Designing a minibinder against a bacterial SnoaL-like domain-containing protein

The target is a SnoaL-like domain-containing protein from bacteria.

Target sequence: MSNIQLIEKVYETFAAGDMDGWASLHTSDFEFKYLGNLPFSGTFVGPQNAINECFSNIPKYLENFLVTPKRMFECEDTVFVHIHMTATNLDTEAMHMFVVNEGRVKKFQGFDNTGLMTEAFINNN

Starting binder sequence: MKFLKELLENGDFELVEILLEKFESSPKDKDSKKKIEEALEIFKFGKAIIKNGDEEVKKAFIKFLKKFLEKI

Folding the sequences together gives this model.
């Protein structure tokens, strides 16, 4: 399985809410870094921690949240992904970075527009 | 390409973008035009990575851009 096919599965399982499938695509020491000052921002080690501390909290703040990959750029073990991010009152673009180790995702960092995301929070509308 | 690499290392991203746009408007052939267009798209989105990424992420992205530009 190529690195691109792996990352396509990462987005597919995330969009489907298949968290067991999503977690299986990552290393046990996977690092998920979500920058900014969002309530679910931070650095989480282990795929289950990313699920429990970040992903599970997103619906509390953003309604109809959807991440759609548009184009992927692979160099060696790194994949950069241009994404379209939508939710109620949110329509923006961002970039994600993945590092792959031996067929599993080892590191993620997101470069999302956290200011626009905050403006779209349920509590602000 | 040596000059573009120096500009990237100096952080002069606006000049890099201007030079890439100039290459896009005067490509040698169809394959070169496509690669230049891809480089511009990558660089346009990569500005946020360079400004807001940690040092490890920025180094990885600059390394990626240098390898990509060598094929143009």
């Amino acid at each position: 399985m190529s690195n691109i096919q792996l990352i396509e599965k990462v987005y597919e399982t995330f969009a489907a809410g298949d968290m067991d499938g999503w977690a299986s695509l990552h290393t046990s020491d996977f690092e998920f870094k979500y920058l900014g000052n969002l309530p679910f921002s931070g650095t989480f080690v282990g795929p289950q921690n990313a699920i429990n501390e970040c992903f599970s909290n997103i619906p509390k703040y953003l309604e109809n949240f959807l991440v759609t990959p548009k184009r992927m750029f692979e160099c060696e073990d790194t994949v950069f992904v241009h994404i379209h991010m939508t939710a109620t009152n949110l329509d923006t673009e961002a970039m994600h970075m993945f590092v792959v180790n031996e067929g599993r995702v080892k590191k993620f960092q997101g470069f999302d527009n956290t200011g626009l995301m905050t403006e779209a929070f349920i509590n602000n509308n | 390409m040596k000059f573009l690499k120096e500009l990237l290392e100096n952080g002069d991203f606006e000049l890099v973008e201007i030079l890439l746009e100039k290459f896009e408007s005067s490509p040698k052939d169809k394959d070169s035009k496509k690669k230049i267009e891809e480089a511009l798209e990558i660089f346009k989105f990569g500005k946020a990575i360079i400004k807001n990424g940690d040092e490890e992420v920025k180094k990885a992205f600059i390394k990626f851009l240098k390898k990509f530009l060598e094929k143009i």

The structures and binding outcomes described here all come from computational prediction, and none has been measured.

1. I42E/I49L scores below the starting design, which remains the incumbent. Both substitutions lie in the binder's third helix, one adding a charge and the other reshaping a hydrophobic side chain. Neither design is placed reliably on the target, so contacts cannot explain the difference.

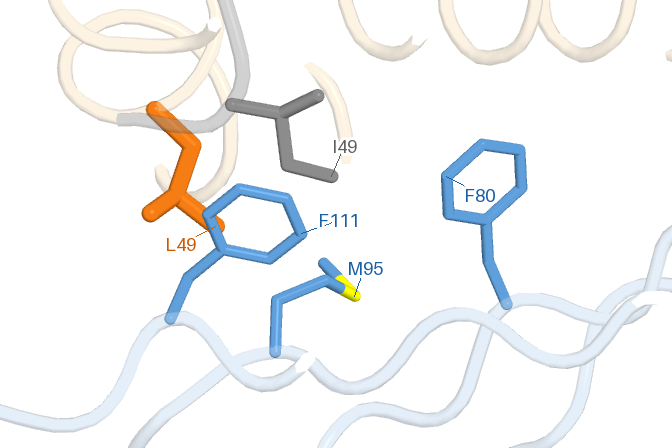
Binder substitution I49L, with the old side chain in gray, the new one in orange, and target Phe80, Met95 and Phe111 in blue. Here and below, any dashes link polar atoms that lie close in one sampled model; the text counts only contacts that most of the models share.

2. With F64P/K67E, in the fourth helix, predicted binding is weaker. The binder's position remains uncertain. Proline tends to disrupt helices, but its effect cannot be separated from the charge reversal.

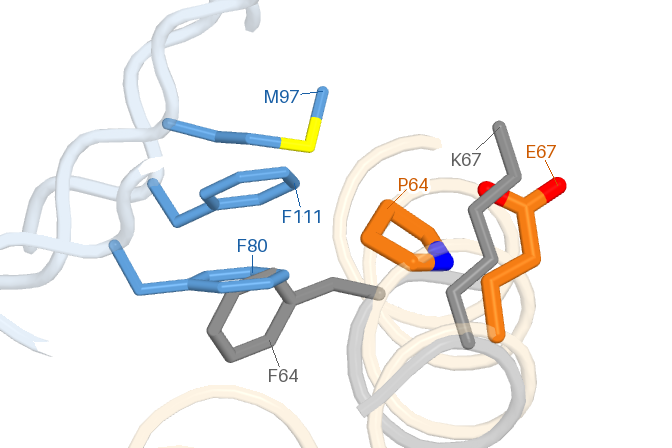
F64P/K67E with target Phe80, Met97 and Phe111, the old binder overlaid on the new pose.

3. V57I/F61P, also in the fourth helix, gives a poorer predicted binder. There is again no dependable interface to inspect, though a mid-helix proline is a plausible liability.

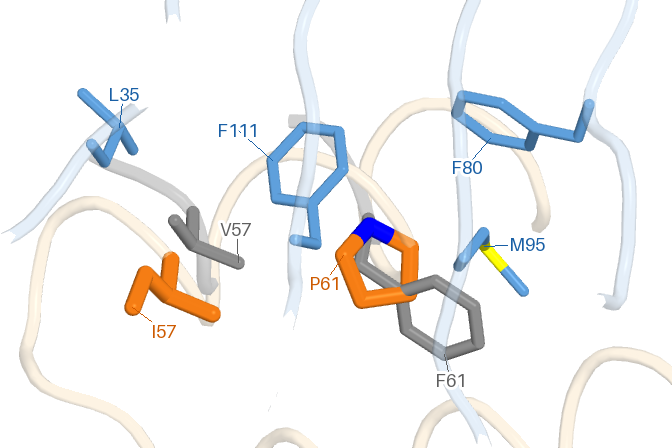
V57I/F61P with target Leu35, Phe80, Met95 and Phe111, the old binder superimposed on the new pose.

4. I42L/F61V scores below the starting design. It moves a side-chain branch in the third helix and removes a ring from the fourth, without producing a clear binding arrangement.

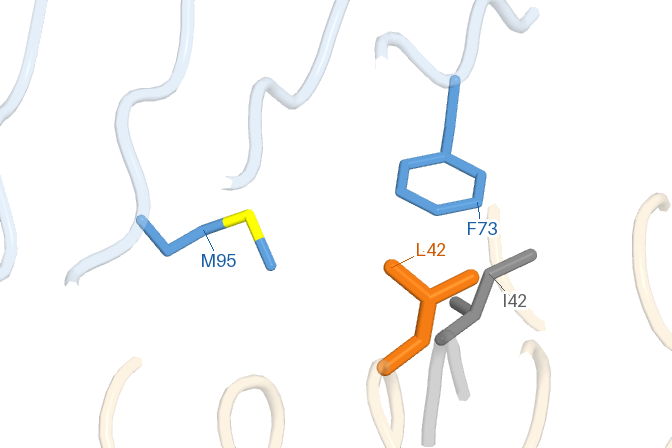
I42L beside target Phe73 and Met95.

5. I42L/A48L makes predicted binding stronger and becomes the incumbent. A defined interface appears along the third helix, with binder Leu42 against target Phe73 and Met95, and binder Leu48 against target Phe111. Leucine plausibly reaches hydrophobic surface that alanine cannot, although neither substitution is tested alone.

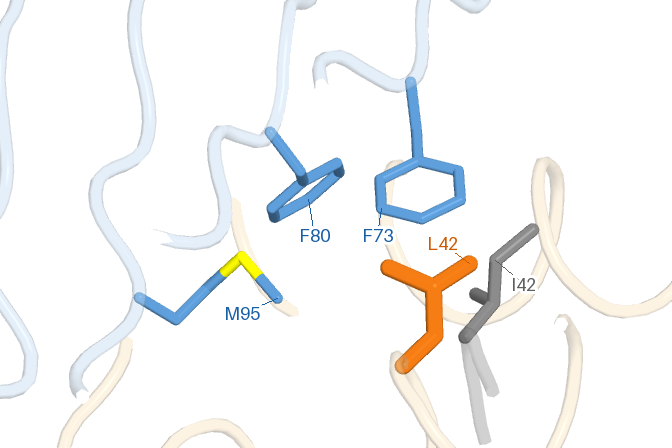
I42L with target Phe73, Phe80 and Met95.

6. L42V/D54Y/F64I scores far below the incumbent, and the binder no longer docks convincingly. Previously, binder Leu42 met target Phe73 and Met95, binder Phe64 met target Phe73, Glu74 and Cys75, and the binder's loop residue Asp54 formed salt bridges with target Lys33 and Lys107. Tyrosine cannot make those bridges, but any of the substitutions could contribute.

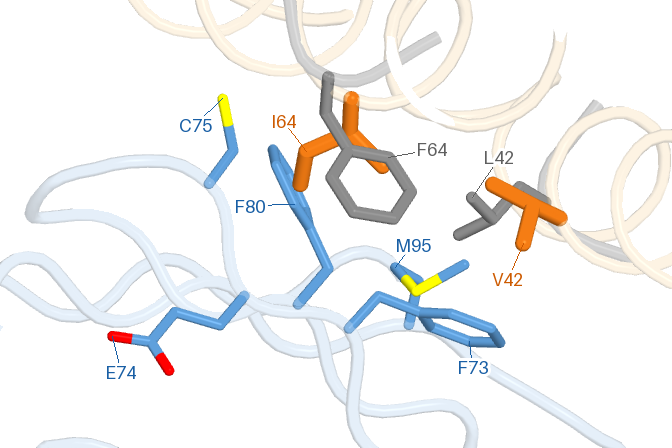
L42V/F64I with target Phe73, Glu74, Cys75, Phe80 and Met95.

7. F64V is a far better predicted binder and is carried forward. Binder Val64 keeps contact with target Phe73 and Cys75 while trading Glu74 for Phe80. Elsewhere, binder Leu48, Ile49 and Asn52 gain target Asp112, Met95 and Phe111, respectively, and binder Asp54 is no longer near the like-charged target Glu31. The smaller side chain may let both helices settle better against the target's strands.

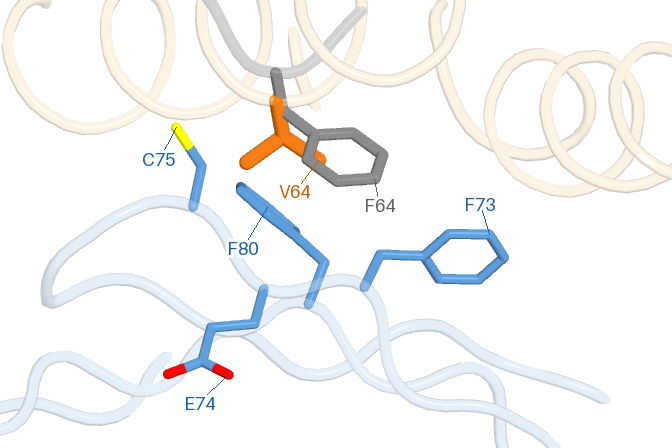
F64V among target Phe73, Glu74, Cys75 and Phe80.

8. A60L scores above the incumbent and replaces it. In the fourth helix, binder Ala60 touched only target Thr78, whereas leucine lightly brushes Thr78, Phe80, Met97 and Val99. Binder Val64 also gains target Thr78. The longer side chain probably helps cover this largely hydrophobic patch.

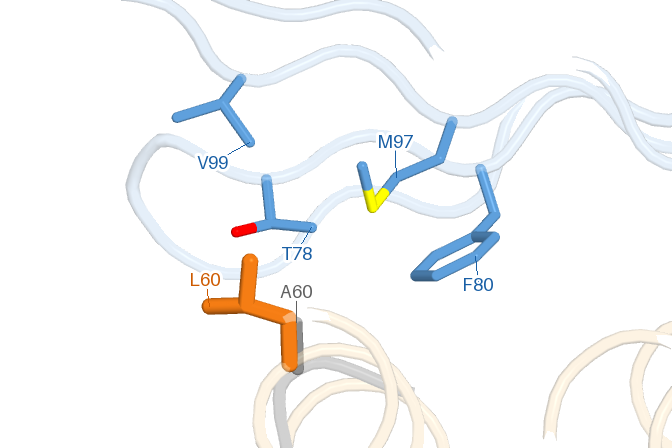
A60L with target Thr78, Phe80, Met97 and Val99.

9. Predicted binding is weaker with E38K. Binder Glu38, in the third helix, formed a salt bridge with target Arg71. Lysine still touches that arginine but puts two positive charges together, which likely outweighs a regained contact between binder Leu42 and target Met95.

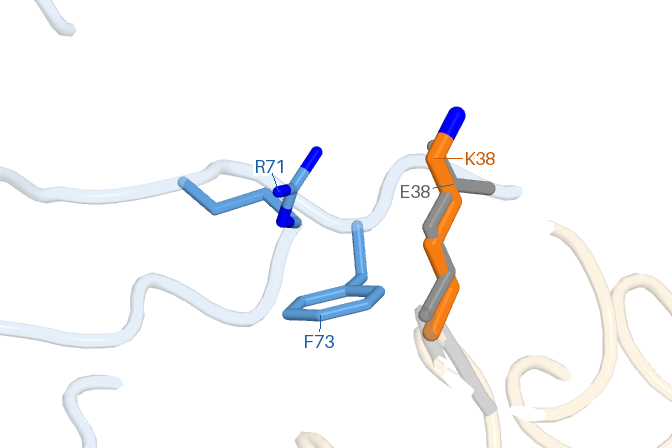
E38K beside target Arg71 and Phe73.

10. E38Y yields a poorer predicted binder. The tyrosine hydrogen-bonds to target Arg71 and rests against both it and Phe73, but the salt bridge is gone, as is the one from binder Asp54 to target Lys107. The new contacts apparently do not make up for the lost charge pairing.

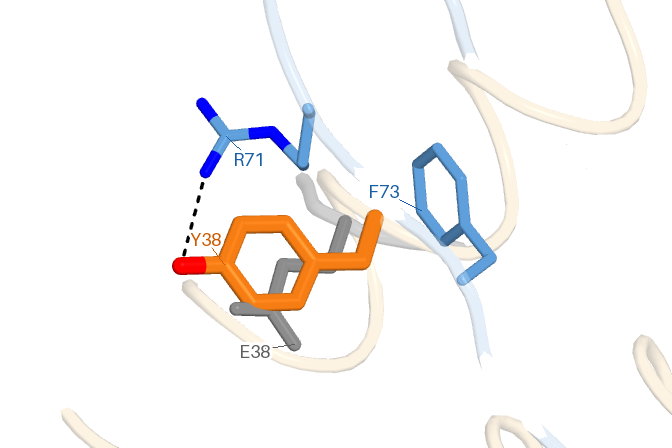
E38Y beside target Arg71 and Phe73.

11. K67H leaves predicted binding about the same, so the incumbent stays. Binder Lys67, in the fourth helix, touched target Glu74 and Cys75 and hydrogen-bonded to the Glu74 backbone. Histidine keeps only the Cys75 contact, suggesting that the hydrogen bond adds little.

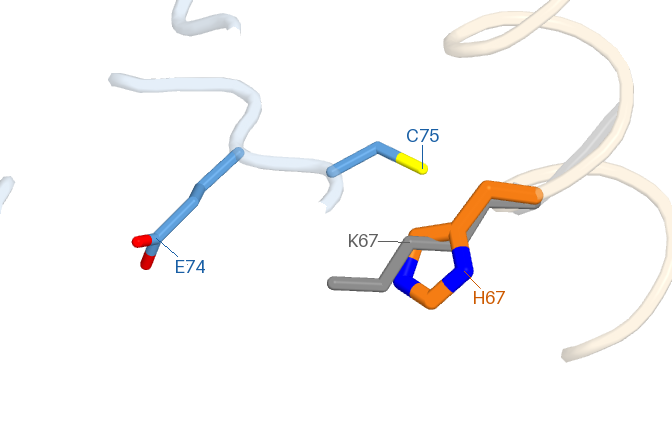
K67H with target Glu74 and Cys75.

12. S25K/F61Y is a better predicted binder, and both substitutions are kept. Binder position 25, in the second helix, makes no consistent target contact before or after, and binder Tyr61 lies against target Phe80 as phenylalanine did. These contacts do not explain the gain.

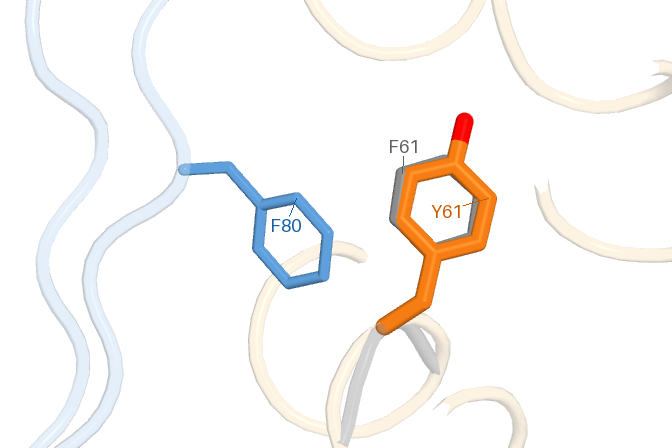
F61Y next to target Phe80.

13. With N52D/Y61I/K67E, predicted binding is much weaker. Binder Asn52 touched target Phe111 and made a backbone hydrogen bond to target Gln109, and aspartate keeps neither. Binder Glu67 loses the hydrogen bond to target Glu74, while binder Ile61 still meets target Phe80. The salt bridge from binder Lys44 to target Glu93 also disappears. Adding acids near target Glu74 and Asp112 may be costly, though no single cause is isolated.

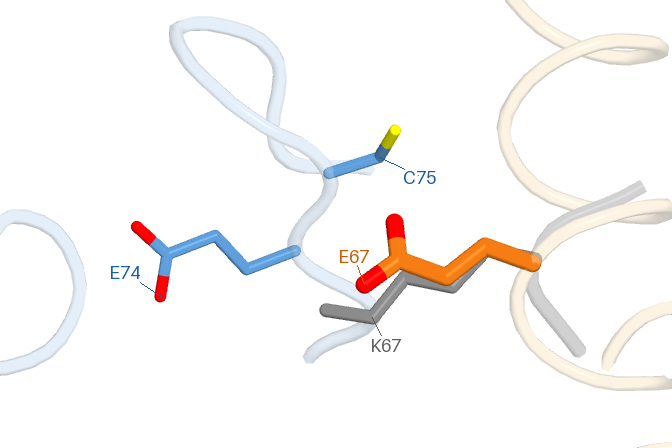
K67E with target Glu74 and Cys75.

14. E38K/I49V/V57A scores above the incumbent and takes its place. Binder Val49 retains target Phe80, Met95 and Phe111, and binder Ala57 touches target Phe111 as well as Met97. Binder Asn52 gains a hydrogen bond to the backbone of target Asp112, and binder Asp54 a salt bridge with target Lys33. Because E38K alone was unfavorable and again puts like charge beside target Arg71, the smaller hydrophobic residues probably compensate by allowing a closer fit.

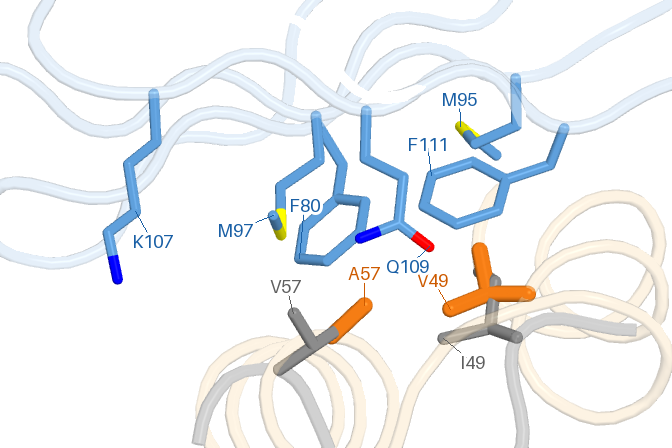
I49V/V57A with target Phe80, Met95, Met97, Lys107, Gln109 and Phe111.

15. F23L/K34E/K67H scores about level with the incumbent and is not adopted. Binder positions 23 and 34 have no lasting contact with the target in either form, and binder His67 touches target Cys75 just as lysine does.

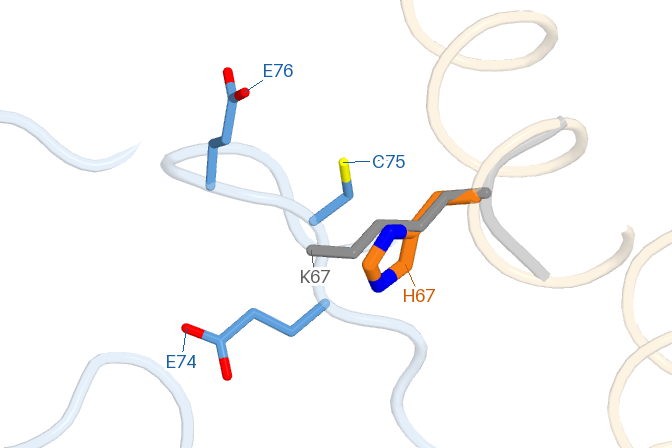
K67H near target Glu74, Cys75 and Glu76.

16. F43M/N52Q/Y61F makes predicted binding weaker. Binder position 43 stays out of regular contact, and binder Phe61 still meets target Phe80. Binder Gln52 keeps the hydrogen bond to target Asp112 and adds contact with Phe111. The contacts offer no clear explanation, although the result, like candidate 12, is compatible with a preference for tyrosine at 61.

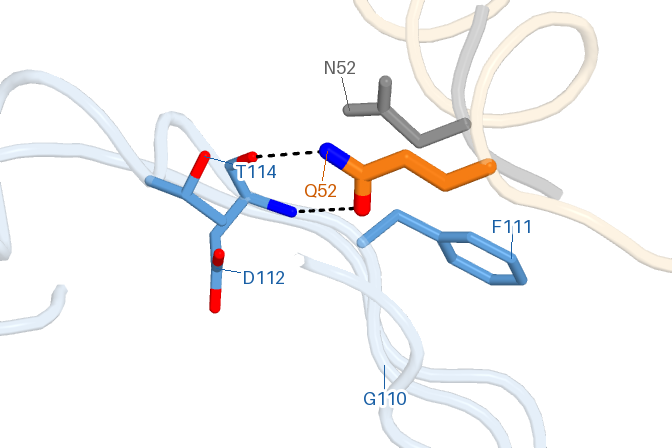
N52Q with target Gly110, Phe111, Asp112 and Thr114.

17. S26A/K67H scores below the incumbent. Binder position 67 keeps its contact with target Cys75, and loop position 26 has no persistent partner on the target. Since K67H was neutral earlier, suspicion falls on S26A, perhaps through an effect on the binder's own loop.

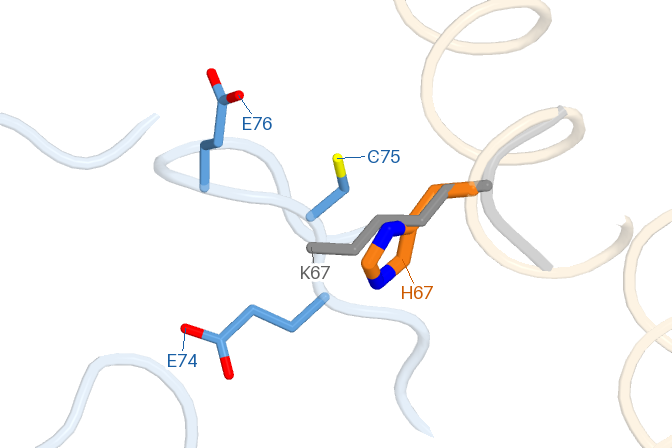
K67H alongside target Glu74, Cys75 and Glu76.

18. K38D/D54Y is a far poorer predicted binder. Binder Asp38 restores a salt bridge with target Arg71. However, binder Asp54 had a salt bridge with target Lys33 and hydrogen bonds to Gln109, whereas tyrosine merely leans on target Lys33 and Leu35. Binder Asn52 also loses its bond to target Asp112. Disruption of this polar network is the likelier cause, consistent with candidate 6.

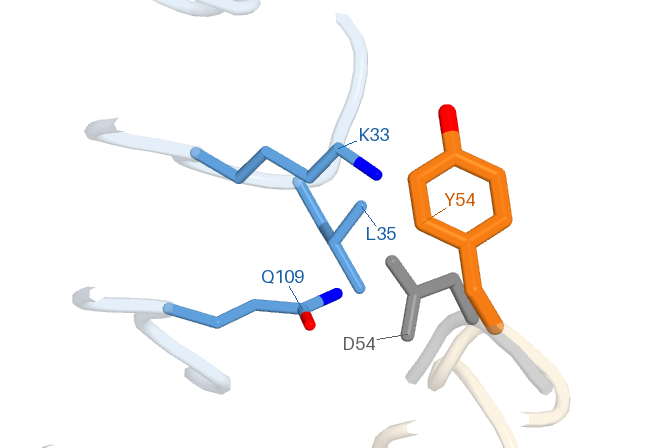
D54Y with target Lys33, Leu35 and Gln109.

19. Predicted binding is weaker for L42M/F45A/L48R. Binder Met42 adds target Phe80 to its Phe73 contact, but binder Ala45 keeps only target His82, losing Glu93. Binder Arg48 still meets target Phe111 while exchanging Ala94 and Asp112 for Asn113, and hydrogen bonds from binder Asn52 and Asp54 are lost. Removing a ring and putting charge on a partly hydrophobic surface may both hurt.

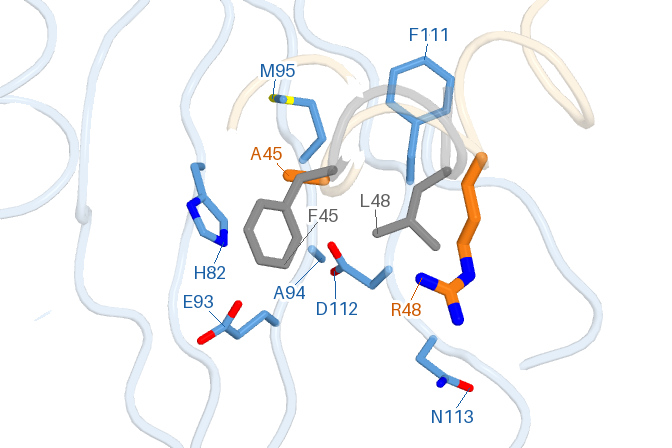
F45A/L48R with target His82, Glu93, Ala94, Met95, Phe111, Asp112 and Asn113.

The best design overall is candidate 14, which carries S25K/E38K/I42L/A48L/I49V/V57A/A60L/F61Y/F64V. Its predicted binding is far stronger than the starting design's, and its interface is modelled with confidence.

Final binder sequence: MKFLKELLENGDFELVEILLEKFEKSPKDKDSKKKIEKALELFKFGKLVIKNGDEEAKKLYIKVLKKFLEKI

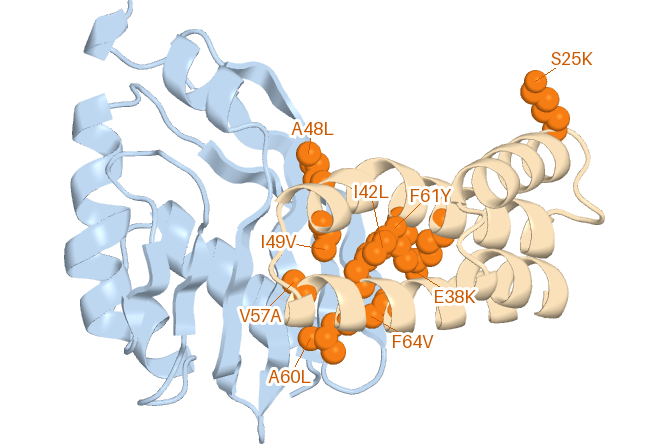
The final complex, with the target in pale blue, the binder in pale orange and side chains that differ from the start as orange spheres.

The predictions favor a binder whose third and fourth helices lay hydrophobic side chains across the target's strands, especially Phe73, Phe80, Met95, Met97 and Phe111. Size needs matching to each position. The clearest evidence supports valine over phenylalanine at binder position 64 and leucine over alanine at 60. Binder Leu42, Leu48, Val49, Ala57 and Tyr61 are favored as parts of combined substitutions, while binder Phe45 covers target His82 and Glu93.

Around this core, the predictions favor complementary polar groups: binder Asp54 with target Lys33 and Gln109, and binder Asn52 with the backbone of target Asp112. Binder Glu41, Glu56 and Lys63 form salt bridges with target Arg71, Lys107 and Glu76, respectively, though none is varied. At binder position 38, single substitutions favor glutamate, even though the best design carries lysine, and position 67 tolerates histidine.

Changes to avoid, each seen only in combination, include tyrosine at binder position 54, proline in the fourth helix, new acids at 42, 52 or 67, and alanine at 45 together with arginine at 48.